Redesigning a nanobody against a peptidase C39 domain-containing protein

Our target is a peptidase C39 domain-containing protein from Chloroflexota: MPKPSIIPLEHHQQEHSASCLAACAVMVWSHLGVSVPEAEMRRILKTRPYAGAHPINLLRLSELGYTGWPFEGTEQGLRQRVVEGQPVIVCLWTAVLRHWADRSGADYQHTVVVVGWDDSSVLVHDPVLQYGPIELSWSEFRDTWRYTRQMMAVIEPSE

Our starting nanobody, numbered sequentially rather than by an antibody scheme, is: QVQLVESGGGLVQAGGSLRLSCTASGYTDDIIAMAWYRQAPGKERELVAAILDDDIKVYADSVKGRFTISRDNTKNTVSLQMDSLKPEDTAVYYCNASPSLSLVSRGDGFWGQGTQVTVSS

Every structure and binding outcome here is a prediction, with no measurement behind it.

We begin with S100T and L103T, both in the binder's CDR3. Engineered into the starting design, our parent, these swaps are predicted to preserve binding. Ser100 hydrogen-bonds to the target's Arg48, whereas threonine rests against it, and position 103 only grazes the target with either side chain. Neither position seems decisive here, and we keep the parent.

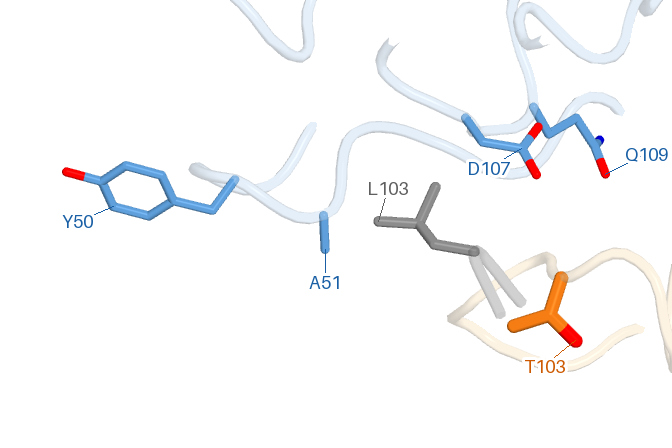
L103T, with the old side chain gray, the new one orange, and target residues Tyr50, Ala51, Asp107 and Gln109 blue. Throughout, dashed lines are the polar contacts of just the one model drawn; the description keeps to bonds found in a majority of the models.

The candidate with D53P in CDR2 and S105L in CDR3 is predicted to associate far less readily than the parent. It cannot be placed reliably on the target, so we have only the old contacts: Asp53 forms a salt bridge with target Arg60, while Ser105 brushes target Gln109. Proline removes that charge and constrains the backbone, making it the likelier culprit, though leucine may contribute.

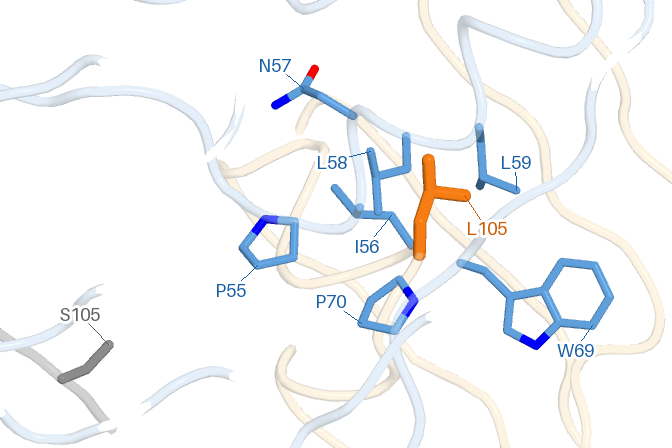
S105L, with the variant laid onto the parent's pose, near target Pro55, Ile56, Leu59 and Trp69.

Once we consider I32S in CDR1 with I56Y in CDR2, binding is expected to decrease. The binder's Ile32 lies against the target's Ile56, a hydrophobic contact that serine mostly gives up. The new tyrosine hydrogen-bonds to target Ser62 and the backbone of Glu63, but binder Leu52 loses target Leu59. The added polar contacts apparently cannot repay the lost packing.

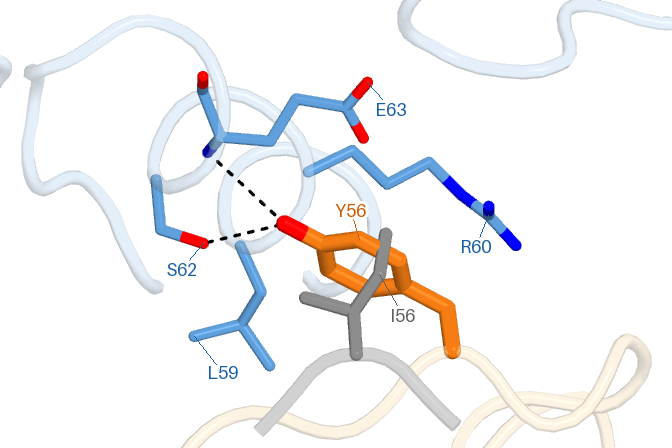
The binder's I56Y beside target Leu59, Arg60, Ser62 and Glu63.

Engineered into CDR3, S102A and G109L are predicted to tighten binding. Gly109 scarcely reaches target His54, while leucine settles against both His54 and Met151. Binder Leu101 also gains packing with target Ala53 and His54, although binder Ser100 and Arg106 each lose a hydrogen bond. Ala102 has no lasting contact, so the added hydrophobic surface is a plausible explanation, but we cannot separate the swaps. We carry both forward in the new parent.

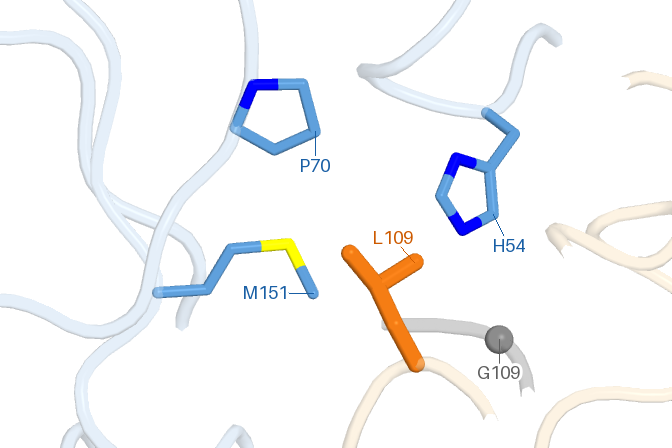
G109L with target His54, Pro70 and Met151.

Now take I56H in CDR2 with S98M in CDR3, a candidate modelled to associate far less readily than the parent. Histidine hydrogen-bonds to target Ser62 and Glu63. Methionine keeps the serine's contact with target Ile56 and adds His54, while binder Leu101 loses target Ala53. These contacts do not explain so large a drop.

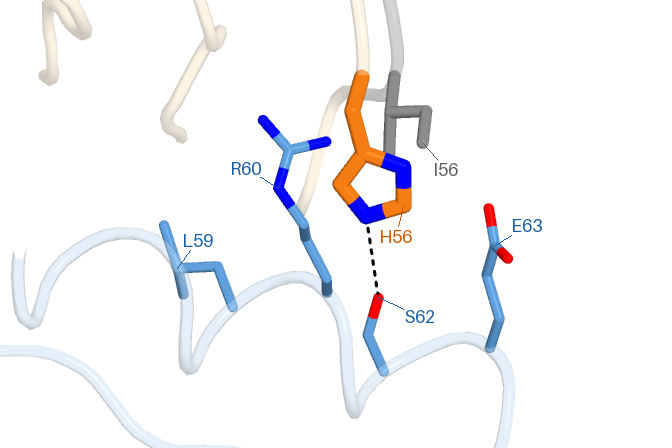
The binder's I56H beside target Leu59, Arg60, Ser62 and Glu63.

With S100G and S105T in CDR3, binding is expected to stay about level. Ser100 has no steady partner in this parent, whereas glycine uses its backbone to hydrogen-bond with target His54 and Asn57. Meanwhile, position 105 loses a faint contact with target Trp93, and binder Leu101 leaves target Ala53 and His54. A more flexible loop may be trading packing for hydrogen bonds. The parent stays.

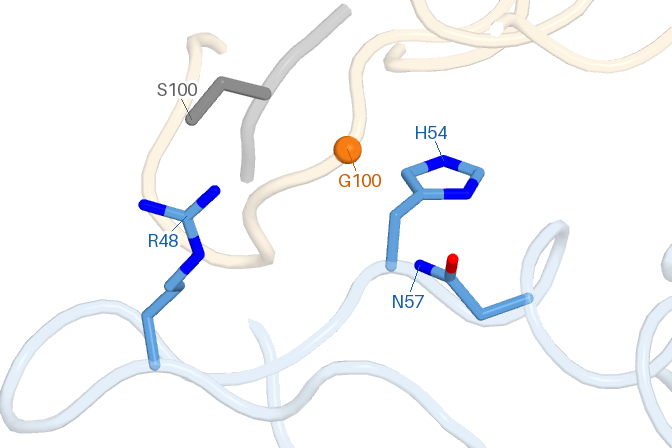
S100G with target Arg48, His54 and Asn57.

Built into the parent, D54E in CDR2 and G107S in CDR3 are predicted to loosen binding. Glutamate keeps the aspartate's salt bridges to target Lys46 and Arg60. Serine, however, loses the backbone hydrogen bond that Gly107 makes with target Tyr147, and binder Leu101 loses its packing. Glycine can adopt backbone shapes that other residues resist, so the loop may need it here, though the longer acid could also carry a cost.

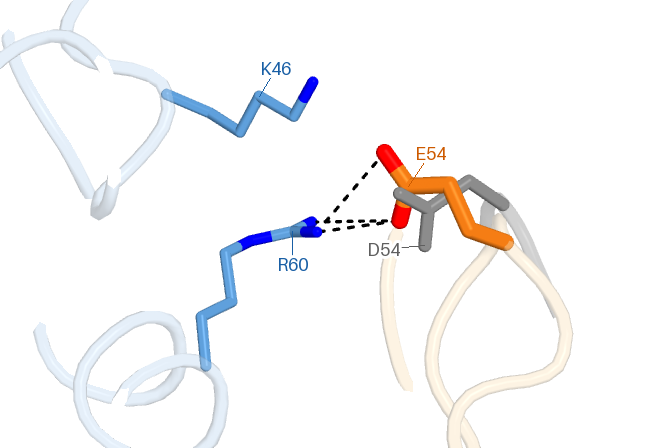
D54E with target Lys46 and Arg60.

The candidate combining D54V and L109I is computed to associate far less readily than the parent. Valine has no charge to offer target Lys46 and Arg60, and those salt bridges disappear. Isoleucine stays against target Met151 while exchanging His54 for Pro70. We might suspect the missing acid, since it faced a positively charged patch and the other swap is chemically mild.

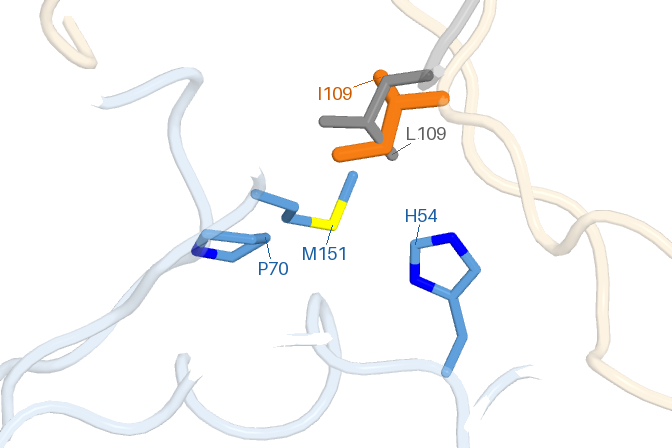
L109I with target His54, Pro70 and Met151.

Once A50F in CDR2 and D108R in CDR3 are introduced, binding is expected to fall sharply. No trustworthy arrangement of the complex emerges. In the parent, Ala50 sits just within reach of target Leu59, and Asp108 of target Arg149. Phenylalanine may crowd the first site, and arginine may bring charge repulsion to the second. Either could be responsible.

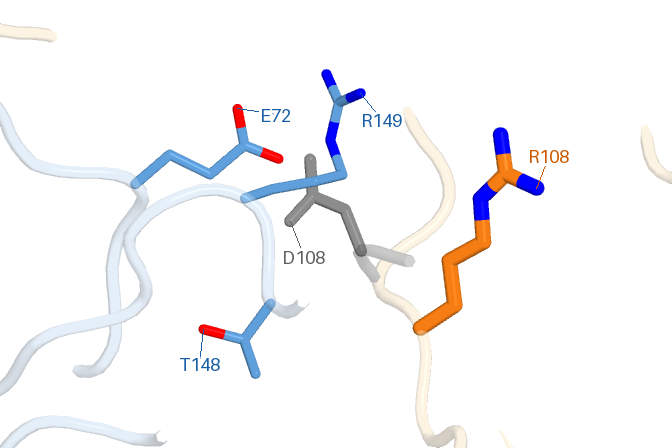
D108R with target Glu72, Thr148 and Arg149.

Engineered into CDR3, R106S and L109G are predicted to weaken binding. Arg106 does two jobs, lying against the target's aromatic Trp93 and Tyr147 and pairing its charge with Asp107. Serine only skims Tyr147. Returning position 109 to glycine also gives up the packing against target His54 and Met151. Both swaps shorten contacting side chains, so both probably contribute.

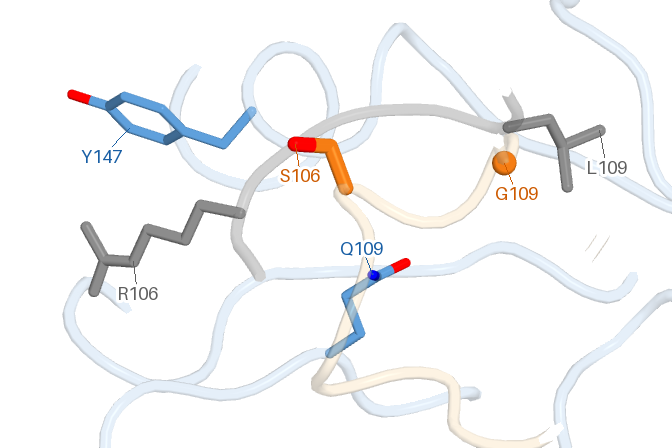
R106S and L109G near target Gln109 and Tyr147, with the parent laid onto the new pose.

Next comes D54Q with S100E, a candidate predicted to associate less readily than the parent. Glu100 gains a salt bridge to target Arg48, but neutral Gln54 loses those to Lys46 and Arg60, and binder Leu101 comes away from target Ala53 and His54. As with valine, removing the charge at binder position 54 accompanies a loss, which the new salt bridge does not appear to offset.

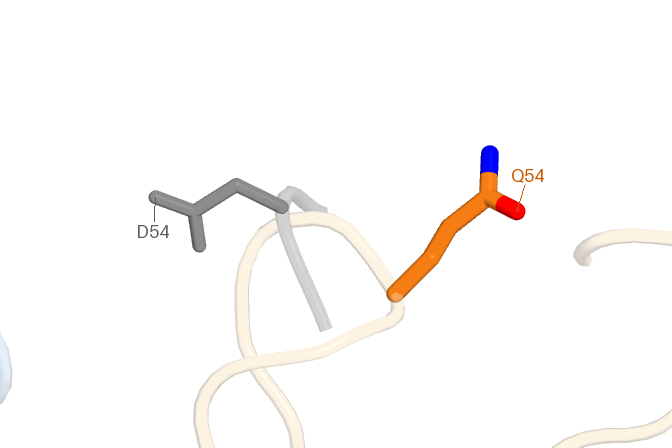
D54Q, with the parent laid onto the new pose and no target residue close enough to draw.

With L52Y in CDR2 and R106F in CDR3, binding is expected to decrease. Tyrosine extends the leucine's contact with target Arg60 to Asn57 and Leu59. Phenylalanine abandons the arginine's partners for a patch including target His54, Pro55 and Met151. The binder shifts, breaking the salt bridges from its Asp53 to target Arg60 and its Asp54 to target Lys46. The aromatic rings seem to find packing at the expense of charge pairing.

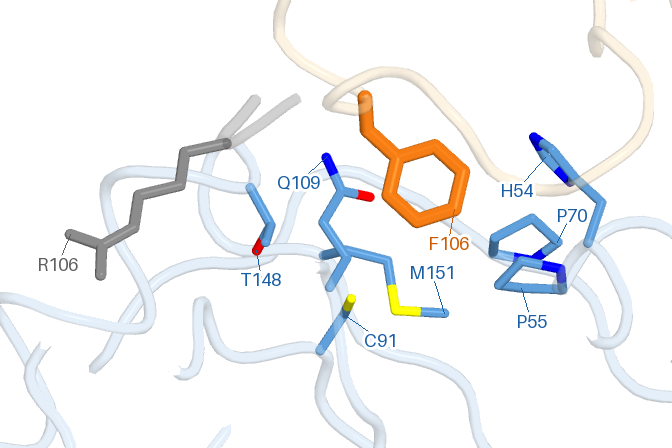
R106F near target His54, Pro55, Cys91 and Met151, with the parent laid onto the new pose.

Placed in CDR3, S100D and L101F are predicted to leave binding roughly unchanged. Aspartate gives a previously idle position a salt bridge to target Arg48. Phenylalanine, despite its size, only grazes target His54, where leucine nestled against both Ala53 and His54. Gain and loss may cancel, and we keep the parent.

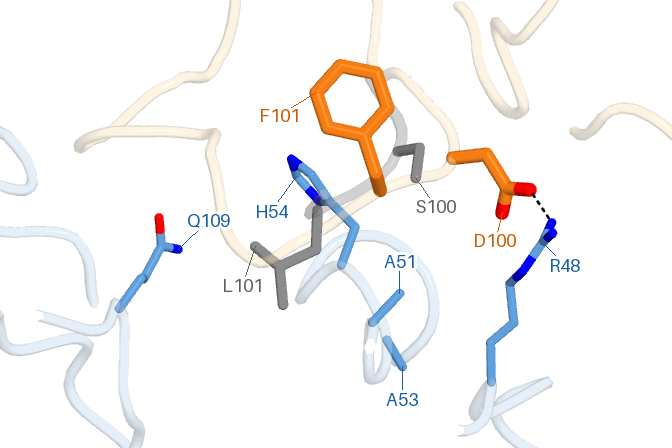
L101F and S100D with target Arg48, Ala51, Ala53 and His54.

The candidate carrying S100N and L109I in CDR3 is predicted to associate more readily than the parent. The swapped residues' own contacts hardly explain it: Asn100 brushes target Arg48 and Ala51, and Ile109 trades the leucine's packing for a light touch on target Arg149. Elsewhere, binder Asp30 gains a salt bridge to target Arg48, and binder Trp111 settles against target Glu72, so the benefit may be indirect. This becomes our parent. It also strengthens the case against valine in the earlier pairing of D54V with L109I.

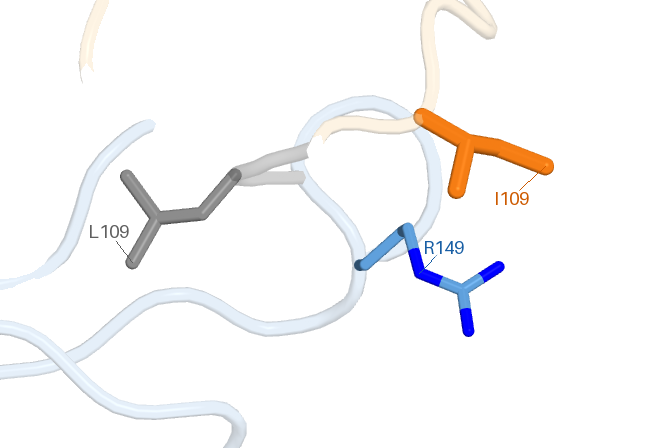
L109I near target Arg149, with the previous parent laid onto the new pose.

Once we add A33V in CDR1 and G107M in CDR3, binding is expected to decline. Valine, like alanine, contacts target Ile56. Methionine reaches target Pro55 and Gln109, where glycine only skimmed Tyr147. But the binder moves, separating its Asp30 from target Arg48, its Leu47 from Leu59 and its Ser98 from His54. Accommodating the extra bulk may cost more than it returns.

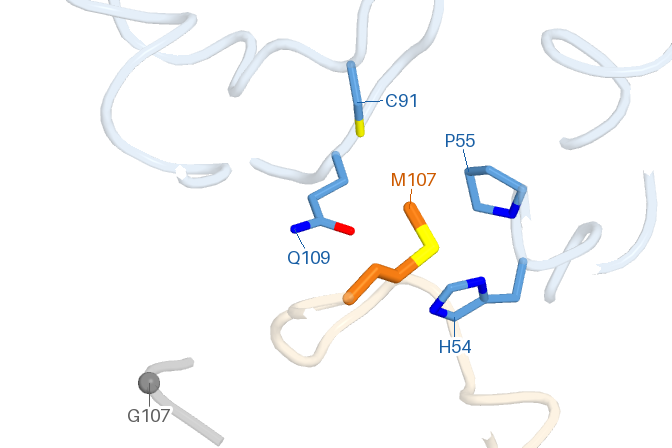
G107M near target His54, Pro55, Cys91 and Gln109, with the parent laid onto the new pose.

Engineered into CDR3, P99N and L101D are predicted to loosen binding. Position 99 stays in faint contact with target His54, but Asp101 loses the leucine's hold on that ring. Again the binder shifts and its Asp30 loses target Arg48, while its Arg106 leaves target Trp93. Losing a hydrophobic contact, the proline's rigidity, or both may unsettle the loop.

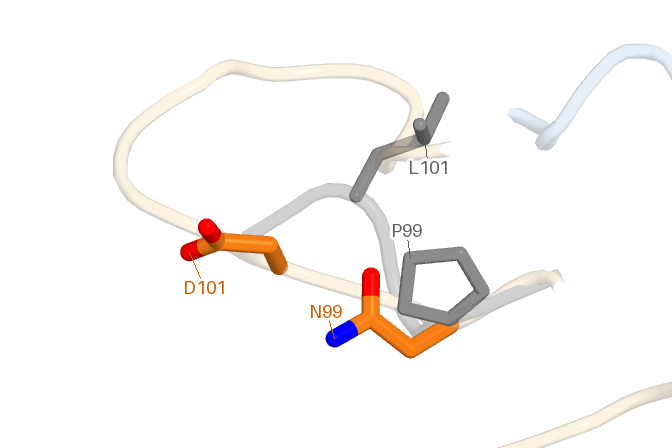
L101D and P99N, with the parent laid onto the new pose and no target residue close enough to draw.

Our best design therefore differs from the start by S100N, S102A and G109I. It has a confidently modelled interface and is predicted to bind far better than the starting nanobody: QVQLVESGGGLVQAGGSLRLSCTASGYTDDIIAMAWYRQAPGKERELVAAILDDDIKVYADSVKGRFTISRDNTKNTVSLQMDSLKPEDTAVYYCNASPNLALVSRGDIFWGQGTQVTVSS

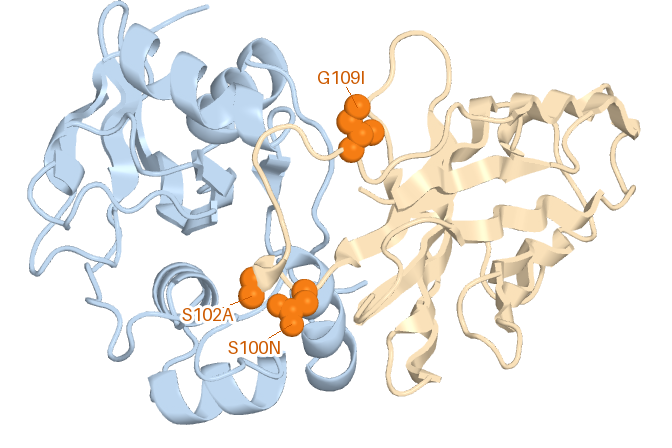
The whole final complex, with the target pale blue, the binder pale orange, and the side chains of S100N, S102A and G109I as orange spheres.

So what does this target want? The predictions favor acids facing its basic residues: binder Asp53 and Asp54 at target Arg60, Asp30 at Arg48, and framework Glu44 at Arg81. They also favor hydrophobic contact, with binder Ile32 and Ala33 against target Ile56, and Tyr37, Leu47 and Val58 covering the target's Leu59 and Trp69. Binder Trp111 adds contact with target Glu72, though no framework position was varied.

In CDR3, the predictions favor Leu101 against target His54, Arg106 reaching target Trp93, Tyr147 and Asp107, glycine at binder position 107, and leucine or isoleucine at 109. Position 100 tolerates several small or polar residues, with asparagine in the best design alongside Ala102.

Because the swaps came in pairs, these individual preferences remain inferences. With that caution, the predictions favor avoiding swaps that neutralize the CDR2 aspartates, put positive charge near target Arg149, or add bulk that displaces the binder, even when the new side chain finds contacts of its own.